# Designing a nanobody against a DUF427 domain-containing protein

The target is a DUF427 domain-containing protein from Aureimonas, possibly one domain of it.

Target sequence: MTMSQSEQSVRVERAVGSVVVKHHDAVIAASKAALVVHGEREAPIYYLPRQDVYFEQMTAAELPGRGAPDDRSWFSVTASGGGLDHAAWVLRRPEGELAAVEGYVGFDPDKLSVMAD

Starting nanobody, numbered sequentially along the chain: QVQLQESGGGLVQAGDSLRLSCAASGRTSIIKVYGWFRQAPGKEREFVAGISVGSGSTHYADFVKGRFTISRDNVKNTVYLQMNSLKPEDTAVYYCAADMIDYLSDRPSGYMYWGQGTQVTVSS

Predicted structure:
């Protein structure tokens, strides 16, 4: 049973230490200036500044389905043989507490290895 | 790895036209969007116009009201801002910006690469 305060209670905090995002042996991003967002999804979501992201390891992806919200730009990871559809995103016009991650790239912790010190 | 250089600024009178140019060099193949921003004395940098490299789609700030046109020359990797019917309130440093994400943001944080700016001064 998951006891969440609520999905409506979004909080943004500075991540402690270094955060590294990998797919197998490939480093997708690494930063000492990451942010962590709670309440956006069940798991915490790490956002890294776009200058700390290796975009050559990713390719732009279309929206994940007809009728999907148009609130973010999606990326699929192509490194280490590819195959991770819609594993990263940039929020287009984040509002409220999420405004803090404007210009950052978010990563799906179910698809990528997100290692925080 | 991407450099942007603006040119074409200057001193003009109200009602005049100017054409700004932004030449991109370096790894220009990664660029998906270009934007023009401006910053007047004592004000924050504000969006003017943007263009998508792939689709050619454009977006303009409301204050433009059809006076400015953004365009791009694919071959020369150059973006233009044609500014017509200039007003004293258009006086600002104009900046070219570019980004690798294909989304026309109206916020400076949406653009990773920036030029040094070119001064446009419109006297009454």
């Amino acid at each position: 049973m998951t006891m969440s305060q609520s999905e409506q209670s979004v909080r943004v905090e500075r991540a402690v230490g270094s955060v590294v995002v990998k797919h197998h042996d490939a480093v997708i991003a690494a930063s000492k200036a990451a942010l962590v967002v709670h309440g956006e999804r069940e798991a915490p979501i790490y956002y890294l500044p776009r200058q700390d992201v290796y975009f050559e390891q990713m390719t732009a992806a279309e929206l994940p389905g007809r009728g999907a919200p148009d609130d973010r730009s999606w990326f699929s990871v192509t490194a280490s043989g590819g195959g991770l559809d819609h594993a990263a995103w940039v929020l287009r016009r984040p509002e409220g507490e999420l405004a803090a991650v404007e210009g950052y790239v978010g990563f799906d912790p179910d698809k990528l290895s997100v290692m925080a010190d | 790895q991407v450099q942007l250089q603006e040119s074409g600024g200057g001193l003009v009178q109200a009602g005049d036209s100017l054409r700004l140019s932004c030449a991109a060099s370096g790894r220009t193949s990664i660029i998906k969007v270009y934007g023009w921003f401006r910053q007047a004395p004592g004000k924050e940098r504000e969006f003017v116009a943007g263009i998508s490299v792939g689709s050619g789609s454009t977006h303009y700030a409301d204050f433009v009201k059809g006076r400015f046109t953004i365009s791009r020359d694919n071959v020369k990797n150059t973006v233009y801002l044609q500014m017509n019917s200039l007003k004293p309130e258009d006086t600002a440093v104009y900046y070219c910006a570019a980004d690798m994400i294909d989304y026309l943001s109206d916020r400076p944080s949406g653009y990773m690469y920036w030029g040094q700016g070119t001064q446009v001064t419109v006297s009454s």

All structures and binding changes here are computer predictions, not laboratory measurements.

## Trial 1

Q: What do G110S and Y111N do to the starting design?

A: They are predicted to destabilize the complex greatly, so the start remains the working design. In the binder's CDR3 loop, Gly110 makes a backbone hydrogen bond to target Arg50, which Tyr111 only grazes. The variant has no reliable docked structure, leaving the cause open.

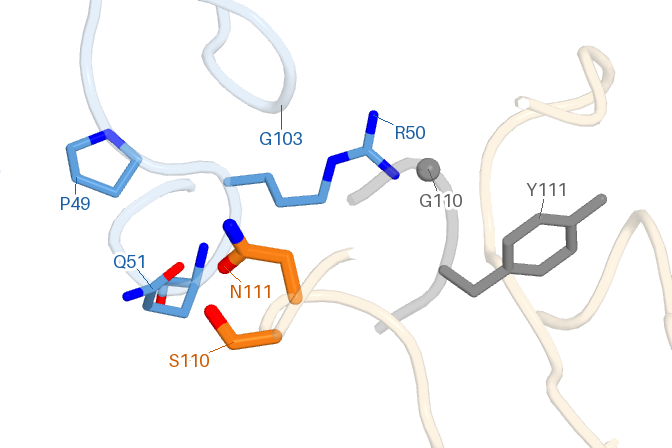
G110S and Y111N overlaid on the earlier pose near target Arg50 and Gln51, with old side chains gray, new ones orange and target residues blue. Here and below, any dashes link polar atoms that lie close in one sampled model; a bond that most other predictions lack is treated as absent in the text.

## Trial 2

Q: How do M100P and I101Q fare in CDR3?

A: The predicted effect is strongly positive, and both join the working design. Pro100 rests on target Phe55, as methionine did, and may stiffen the loop. Ile101 lay against target Phe75 and Val90; glutamine keeps Phe75 and hydrogen-bonds to target Ser73, plausibly suiting this partly polar surface.

Elsewhere, binder Arg27 gains a salt bridge to target Glu56, Lys32 reaches target Ala60, and Met112 leaves target Gln51. The backbone bond to target Arg50 passes from Gly110 to Ser109. Neither mutation can be credited alone.

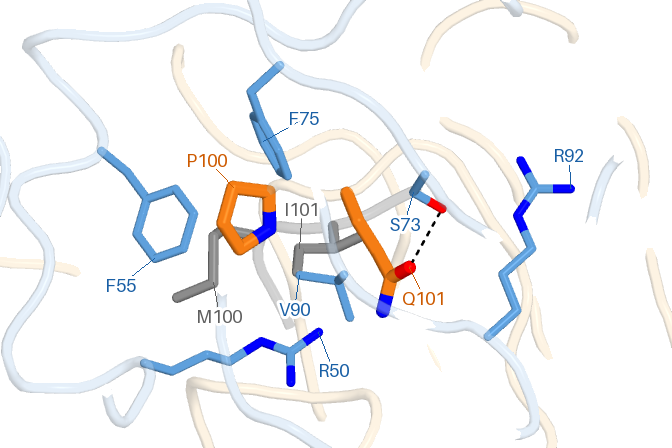
M100P and I101Q beside target Phe55, Ser73, Phe75 and Val90.

## Trial 3

Q: What happens with D106N and S109D?

A: The variant is expected to be a much weaker binder and is dropped. Binder Asp106 forms a salt bridge with target Arg93, and Ser109 hydrogen-bonds to target Glu102. No dependable pose emerges, but neutralizing the first and placing an acid beside Glu102 could both be costly.

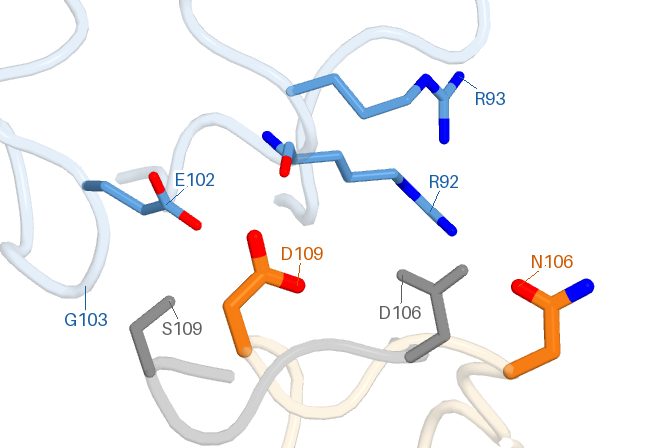
D106N and S109D near target Arg93 and Glu102.

## Trial 4

Q: What about R27H in CDR1 with S52L in CDR2?

A: This pair is predicted to bind better and is carried forward. His27 still lies against target Glu56 but lacks arginine's salt bridge, while binder position 52 has no lasting target contact before or after. The contacts do not explain the gain.

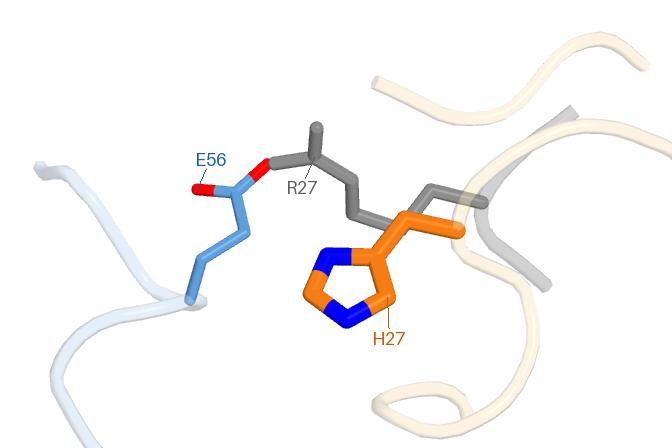
R27H next to target Glu56.

## Trial 5

Q: How does the complex respond to Q101E and Y103H?

A: The pair is predicted to be very harmful and is not kept. Binder Glu101 retains glutamine's contacts, adding target Val90 and a salt bridge to target Arg50. His103 sits against target Arg92, as tyrosine did, and adds a hydrogen bond. These gains leave the result unexplained, though burying a charge beside target Phe75 might be expensive.

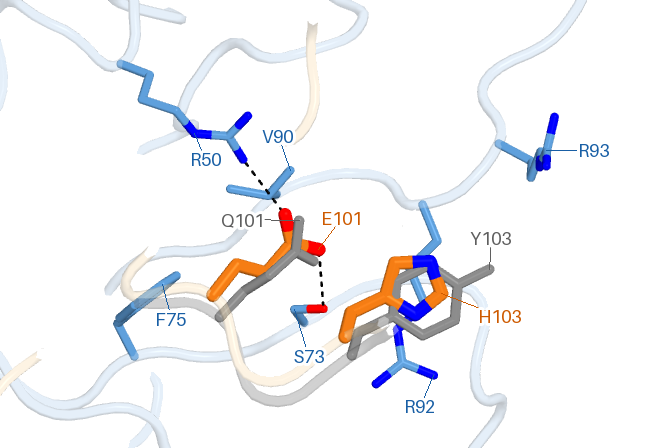
Q101E and Y103H among target Arg50, Ser73, Phe75 and Arg92.

## Trial 6

Q: What follows from Y103F and R107I?

A: The predicted effect is negative, and the working design stands. Phe103 preserves tyrosine's packing against target Arg92. Ile107 still touches target Arg93 and removes the like charge beside it, but gives up arginine's salt bridge to target Glu102, perhaps the greater cost. The backbone bond to target Arg50 returns from binder Ser109 to Gly110.

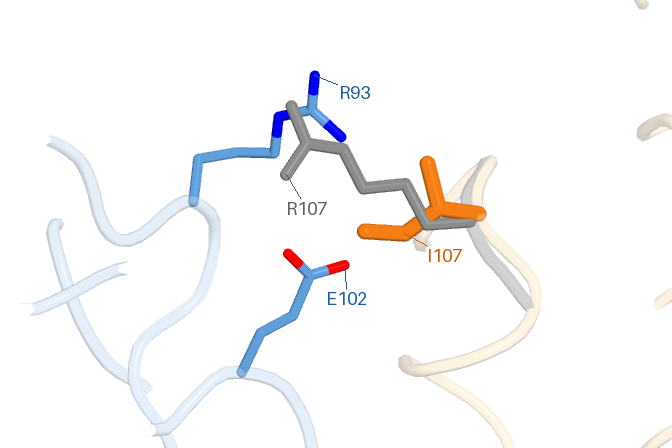
R107I near target Arg93 and Glu102.

## Trial 7

Q: What is the effect of D99N with S109D?

A: The variant is predicted to bind far worse and is set aside. It cannot be docked with confidence. D99N removes the charge that pairs with target Arg50, and S109D again puts an acid by target Glu102. Both S109D variants fare badly, but each carries a second mutation.

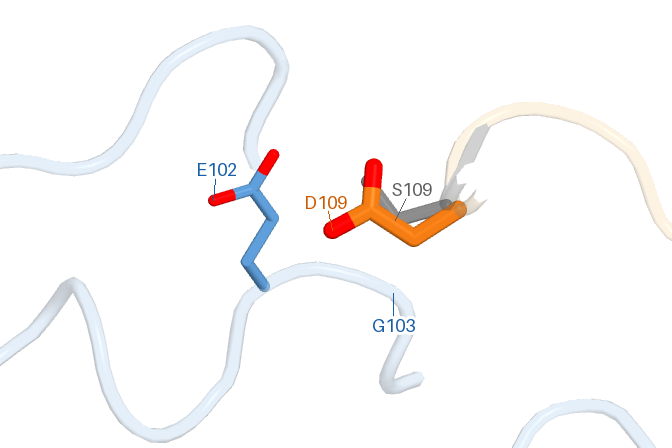
S109D overlaid on the earlier pose beside target Glu102 and Gly103.

## Trial 8

Q: And D99N with R107W?

A: A large destabilization of the complex is predicted, so neither is adopted. Binder Asp99 and Arg107 form salt bridges with target Arg50 and Glu102, respectively. Removing both charges may be why no credible pose remains.

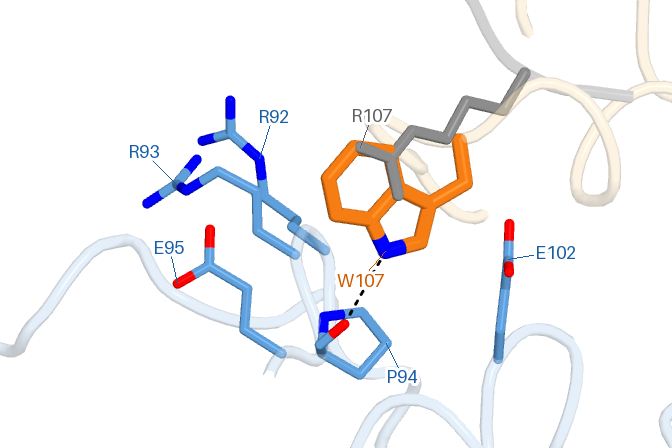
R107W near target Arg93, Pro94 and Glu102.

## Trial 9

Q: What comes of K32M in CDR1 and L104I in CDR3?

A: They are predicted to be helpful and enter the working design. Met32 touches target Ala60 as lysine did, and an uncharged side chain may suit that methyl group better. Binder position 104 stays without a steady target contact. Meanwhile Ile30 gains target Glu56, and Pro100 takes over target Phase-adjacent packing at Phe75 from Gln101. The benefit cannot be divided between the mutations.

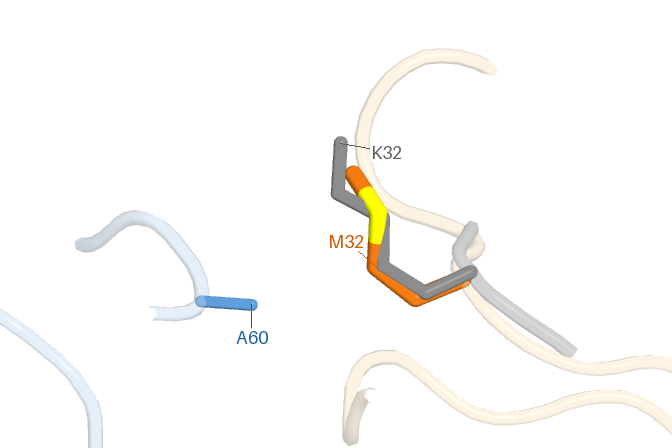
K32M beside target Ala60.

## Trial 10

Q: How do Y103M and R107L perform?

A: A much weaker binder is expected, and the pair is discarded. The mutations remove the ring lying against target Arg92 and the charge paired with target Glu102. Unlike trial 6, no trustworthy pose survives, hinting that the ring matters, though other residues differ too.

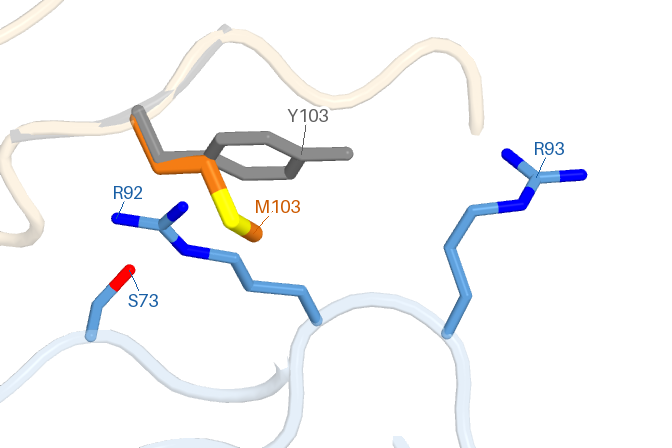
Y103M overlaid on the earlier pose near target Arg92 and Arg93.

## Trial 11

Q: What do D102T and Y103E bring?

A: Their predicted effect is strongly negative, leaving the working design unchanged. Binder Asp102 only brushes target Ala60 and Arg92, while Tyr103 leans on Arg92. Glutamate could in principle pair with that arginine, yet the complex is unresolved, possibly because the broad aromatic surface is gone.

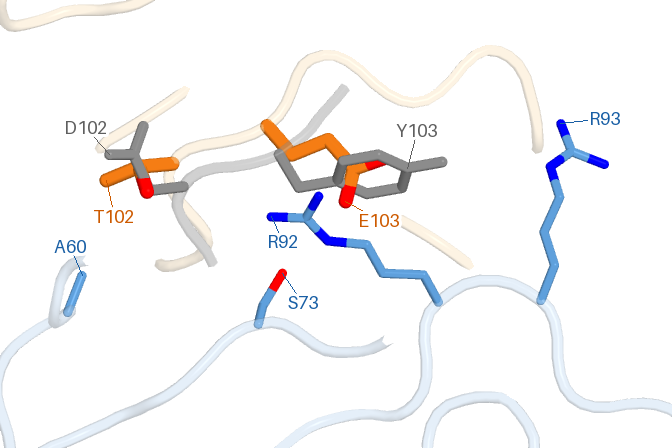
D102T and Y103E near target Ala60 and Arg92.

## Trial 12

Q: Where do P100I and D106E lead?

A: The variant is predicted to bind much worse and is not retained. Ile100 adds target Arg50 to proline's contacts with Phe55 and Phe75, but Glu106, despite keeping its charge, loses the salt bridge to target Arg93.

The pose also shifts. Binder Gln1 and His27 gain bonds to target Glu56 and Phe55, respectively, while Ile30 leaves Glu56 and Gln101 leaves target Ser73. The loop may need a precise shape to reach its partners.

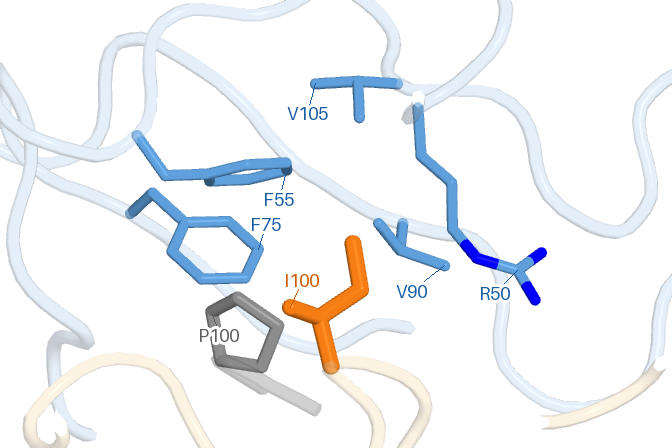
P100I among target Arg50, Phe55 and Phe75.

## Trial 13

Q: What results from D106W and G110R?

A: They are predicted to be highly harmful and are left behind. Tryptophan cannot replace the salt bridge from binder Asp106 to target Arg93. Gly110 barely meets target Arg50, and arginine there could bring crowding and repulsion. Without a reliable pose, both explanations are tentative.

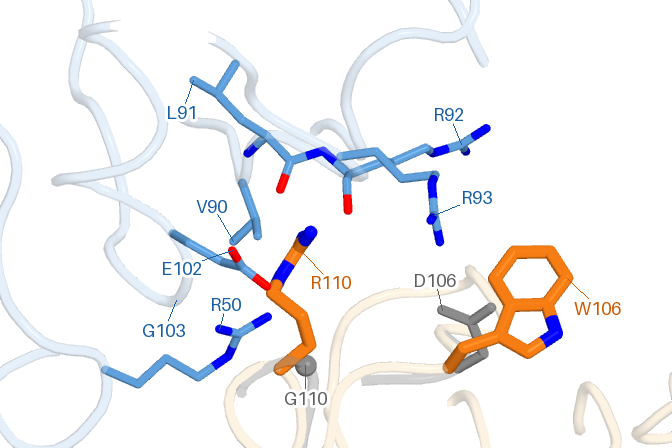
D106W and G110R overlaid on the earlier pose near target Arg50 and Arg93.

## Trial 14

Q: What changes with Q101I and S109G?

A: The complex is predicted to be greatly destabilized, so the working design stays. Restoring binder Ile101 trades the hydrogen bond with target Ser73 for packing against Phe75 and Val90, and Pro100 loses Phe75. Gly109 forfeits serine's bonds to target Arg50 and Glu102. Losing these polar links plausibly outweighs the new packing.

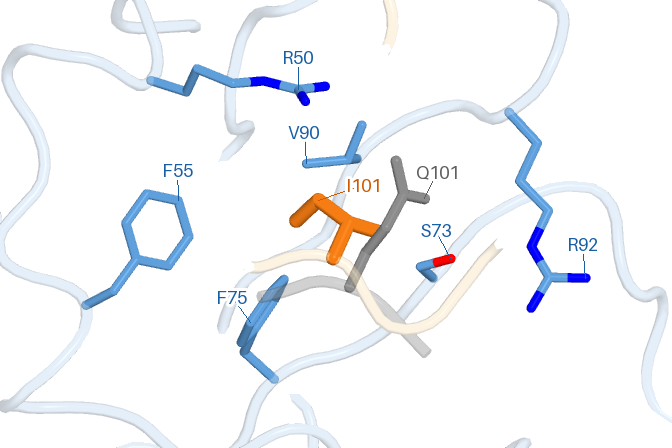
Q101I beside target Ser73, Phe75 and Val90.

## Trial 15

Q: How does the design take I30Y and P100W?

A: It is expected to become a far weaker binder, and both are declined. In CDR1, Tyr30 keeps target Glu56 but loses isoleucine's contact with Phe55. Trp100 extends proline's contacts to target Arg50 and Val90, while binder Met112 moves from target Phe55 to Gln51. Bulky rings may disturb the fit around Phe55.

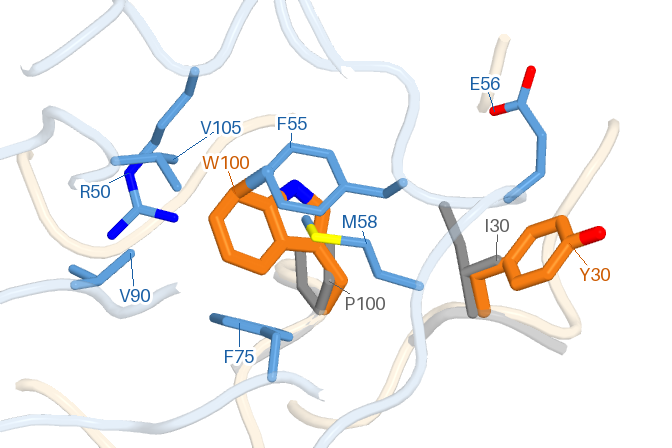
I30Y and P100W around target Phe55, Glu56 and Phe75.

## Trial 16

Q: What is the outcome of Y103W and R107E?

A: Binding is predicted to be far worse, and neither is kept. Y103W enlarges the ring against target Arg92. R107E might attract target Arg93, but it replaces the salt bridge to target Glu102 with likely repulsion. The model finds no convincing pose in which to check either effect.

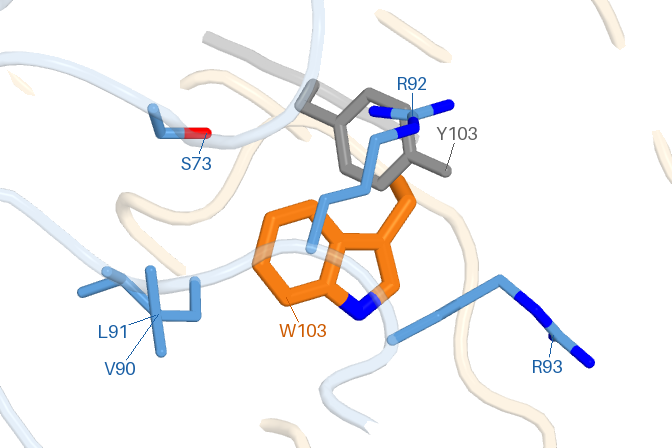
Y103W near target Arg92 and Arg93.

## Trial 17

Q: What happens with I30L and D99S?

A: The predicted effect is sharply negative, and the working design holds. Leu30 keeps isoleucine's contacts with target Phe55 and Glu56, whereas Ser99 loses the salt bridge to target Arg50. Binder Tyr111 gains a backbone bond to Arg50, and Pro100 leaves target Phe75. The missing bridge is the likelier cause, consistent with both D99N variants.

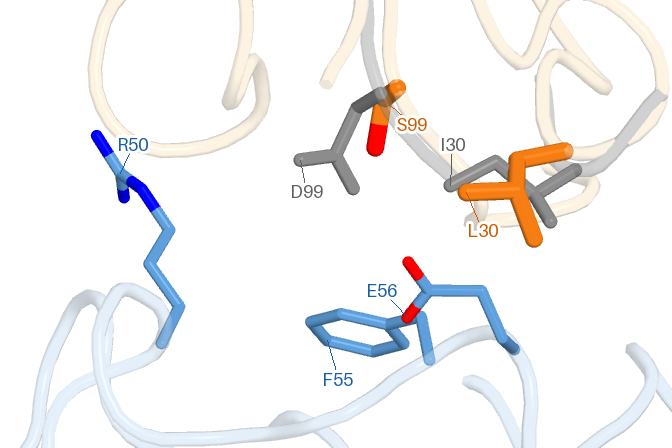
I30L and D99S near target Arg50, Phe55 and Glu56.

## What the target wants from a binder

The best design comes from trial 9 and carries R27H, K32M, S52L, M100P, I101Q and L104I. It is predicted to bind far better than the start, with a confidently modelled interface.

Final sequence: QVQLQESGGGLVQAGDSLRLSCAASGHTSIIMVYGWFRQAPGKEREFVAGILVGSGSTHYADFVKGRFTISRDNVKNTVYLQMNSLKPEDTAVYYCAADPQDYISDRPSGYMYWGQGTQVTVSS

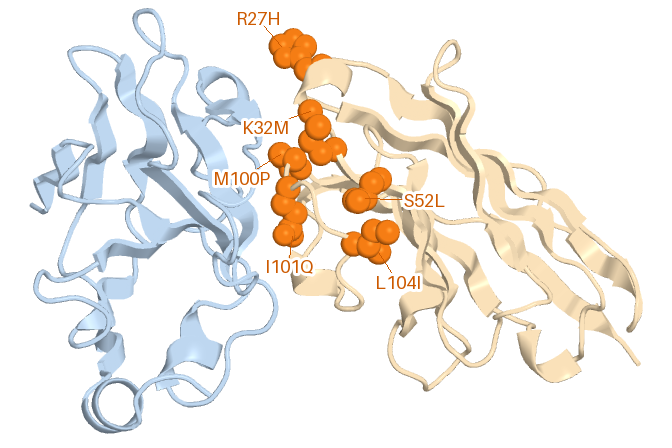
The final complex, with the target pale blue, the binder pale orange and side chains that differ from the start as orange spheres.

The predictions favor a CDR3 with three well-placed charges: Asp99 for target Arg50, Asp106 for target Arg93 and Arg107 for target Glu102. Small, polar Ser109 bonds to both Arg50 and Glu102, and aromatic Tyr103 covers target Arg92.

Around target Phe55, they favor nonpolar binder residues of modest size: Ile30, Met112 and Pro100, which also meets target Phe75. Neutral Gln101 hydrogen-bonds to target Ser73. In CDR1, His27 hydrogen-bonds to target Glu56 in the final model, and Met32 rests on target Ala60.

The predictions disfavor variants that remove those three charges, lengthen Asp106, put acids at binder positions 101, 103, 107 or 109, add bulk at 30 or 100, or replace Gly110. Extra contacts alone do not ensure better predicted binding. Because every trial changes two residues, these preferences for individual positions remain inferences.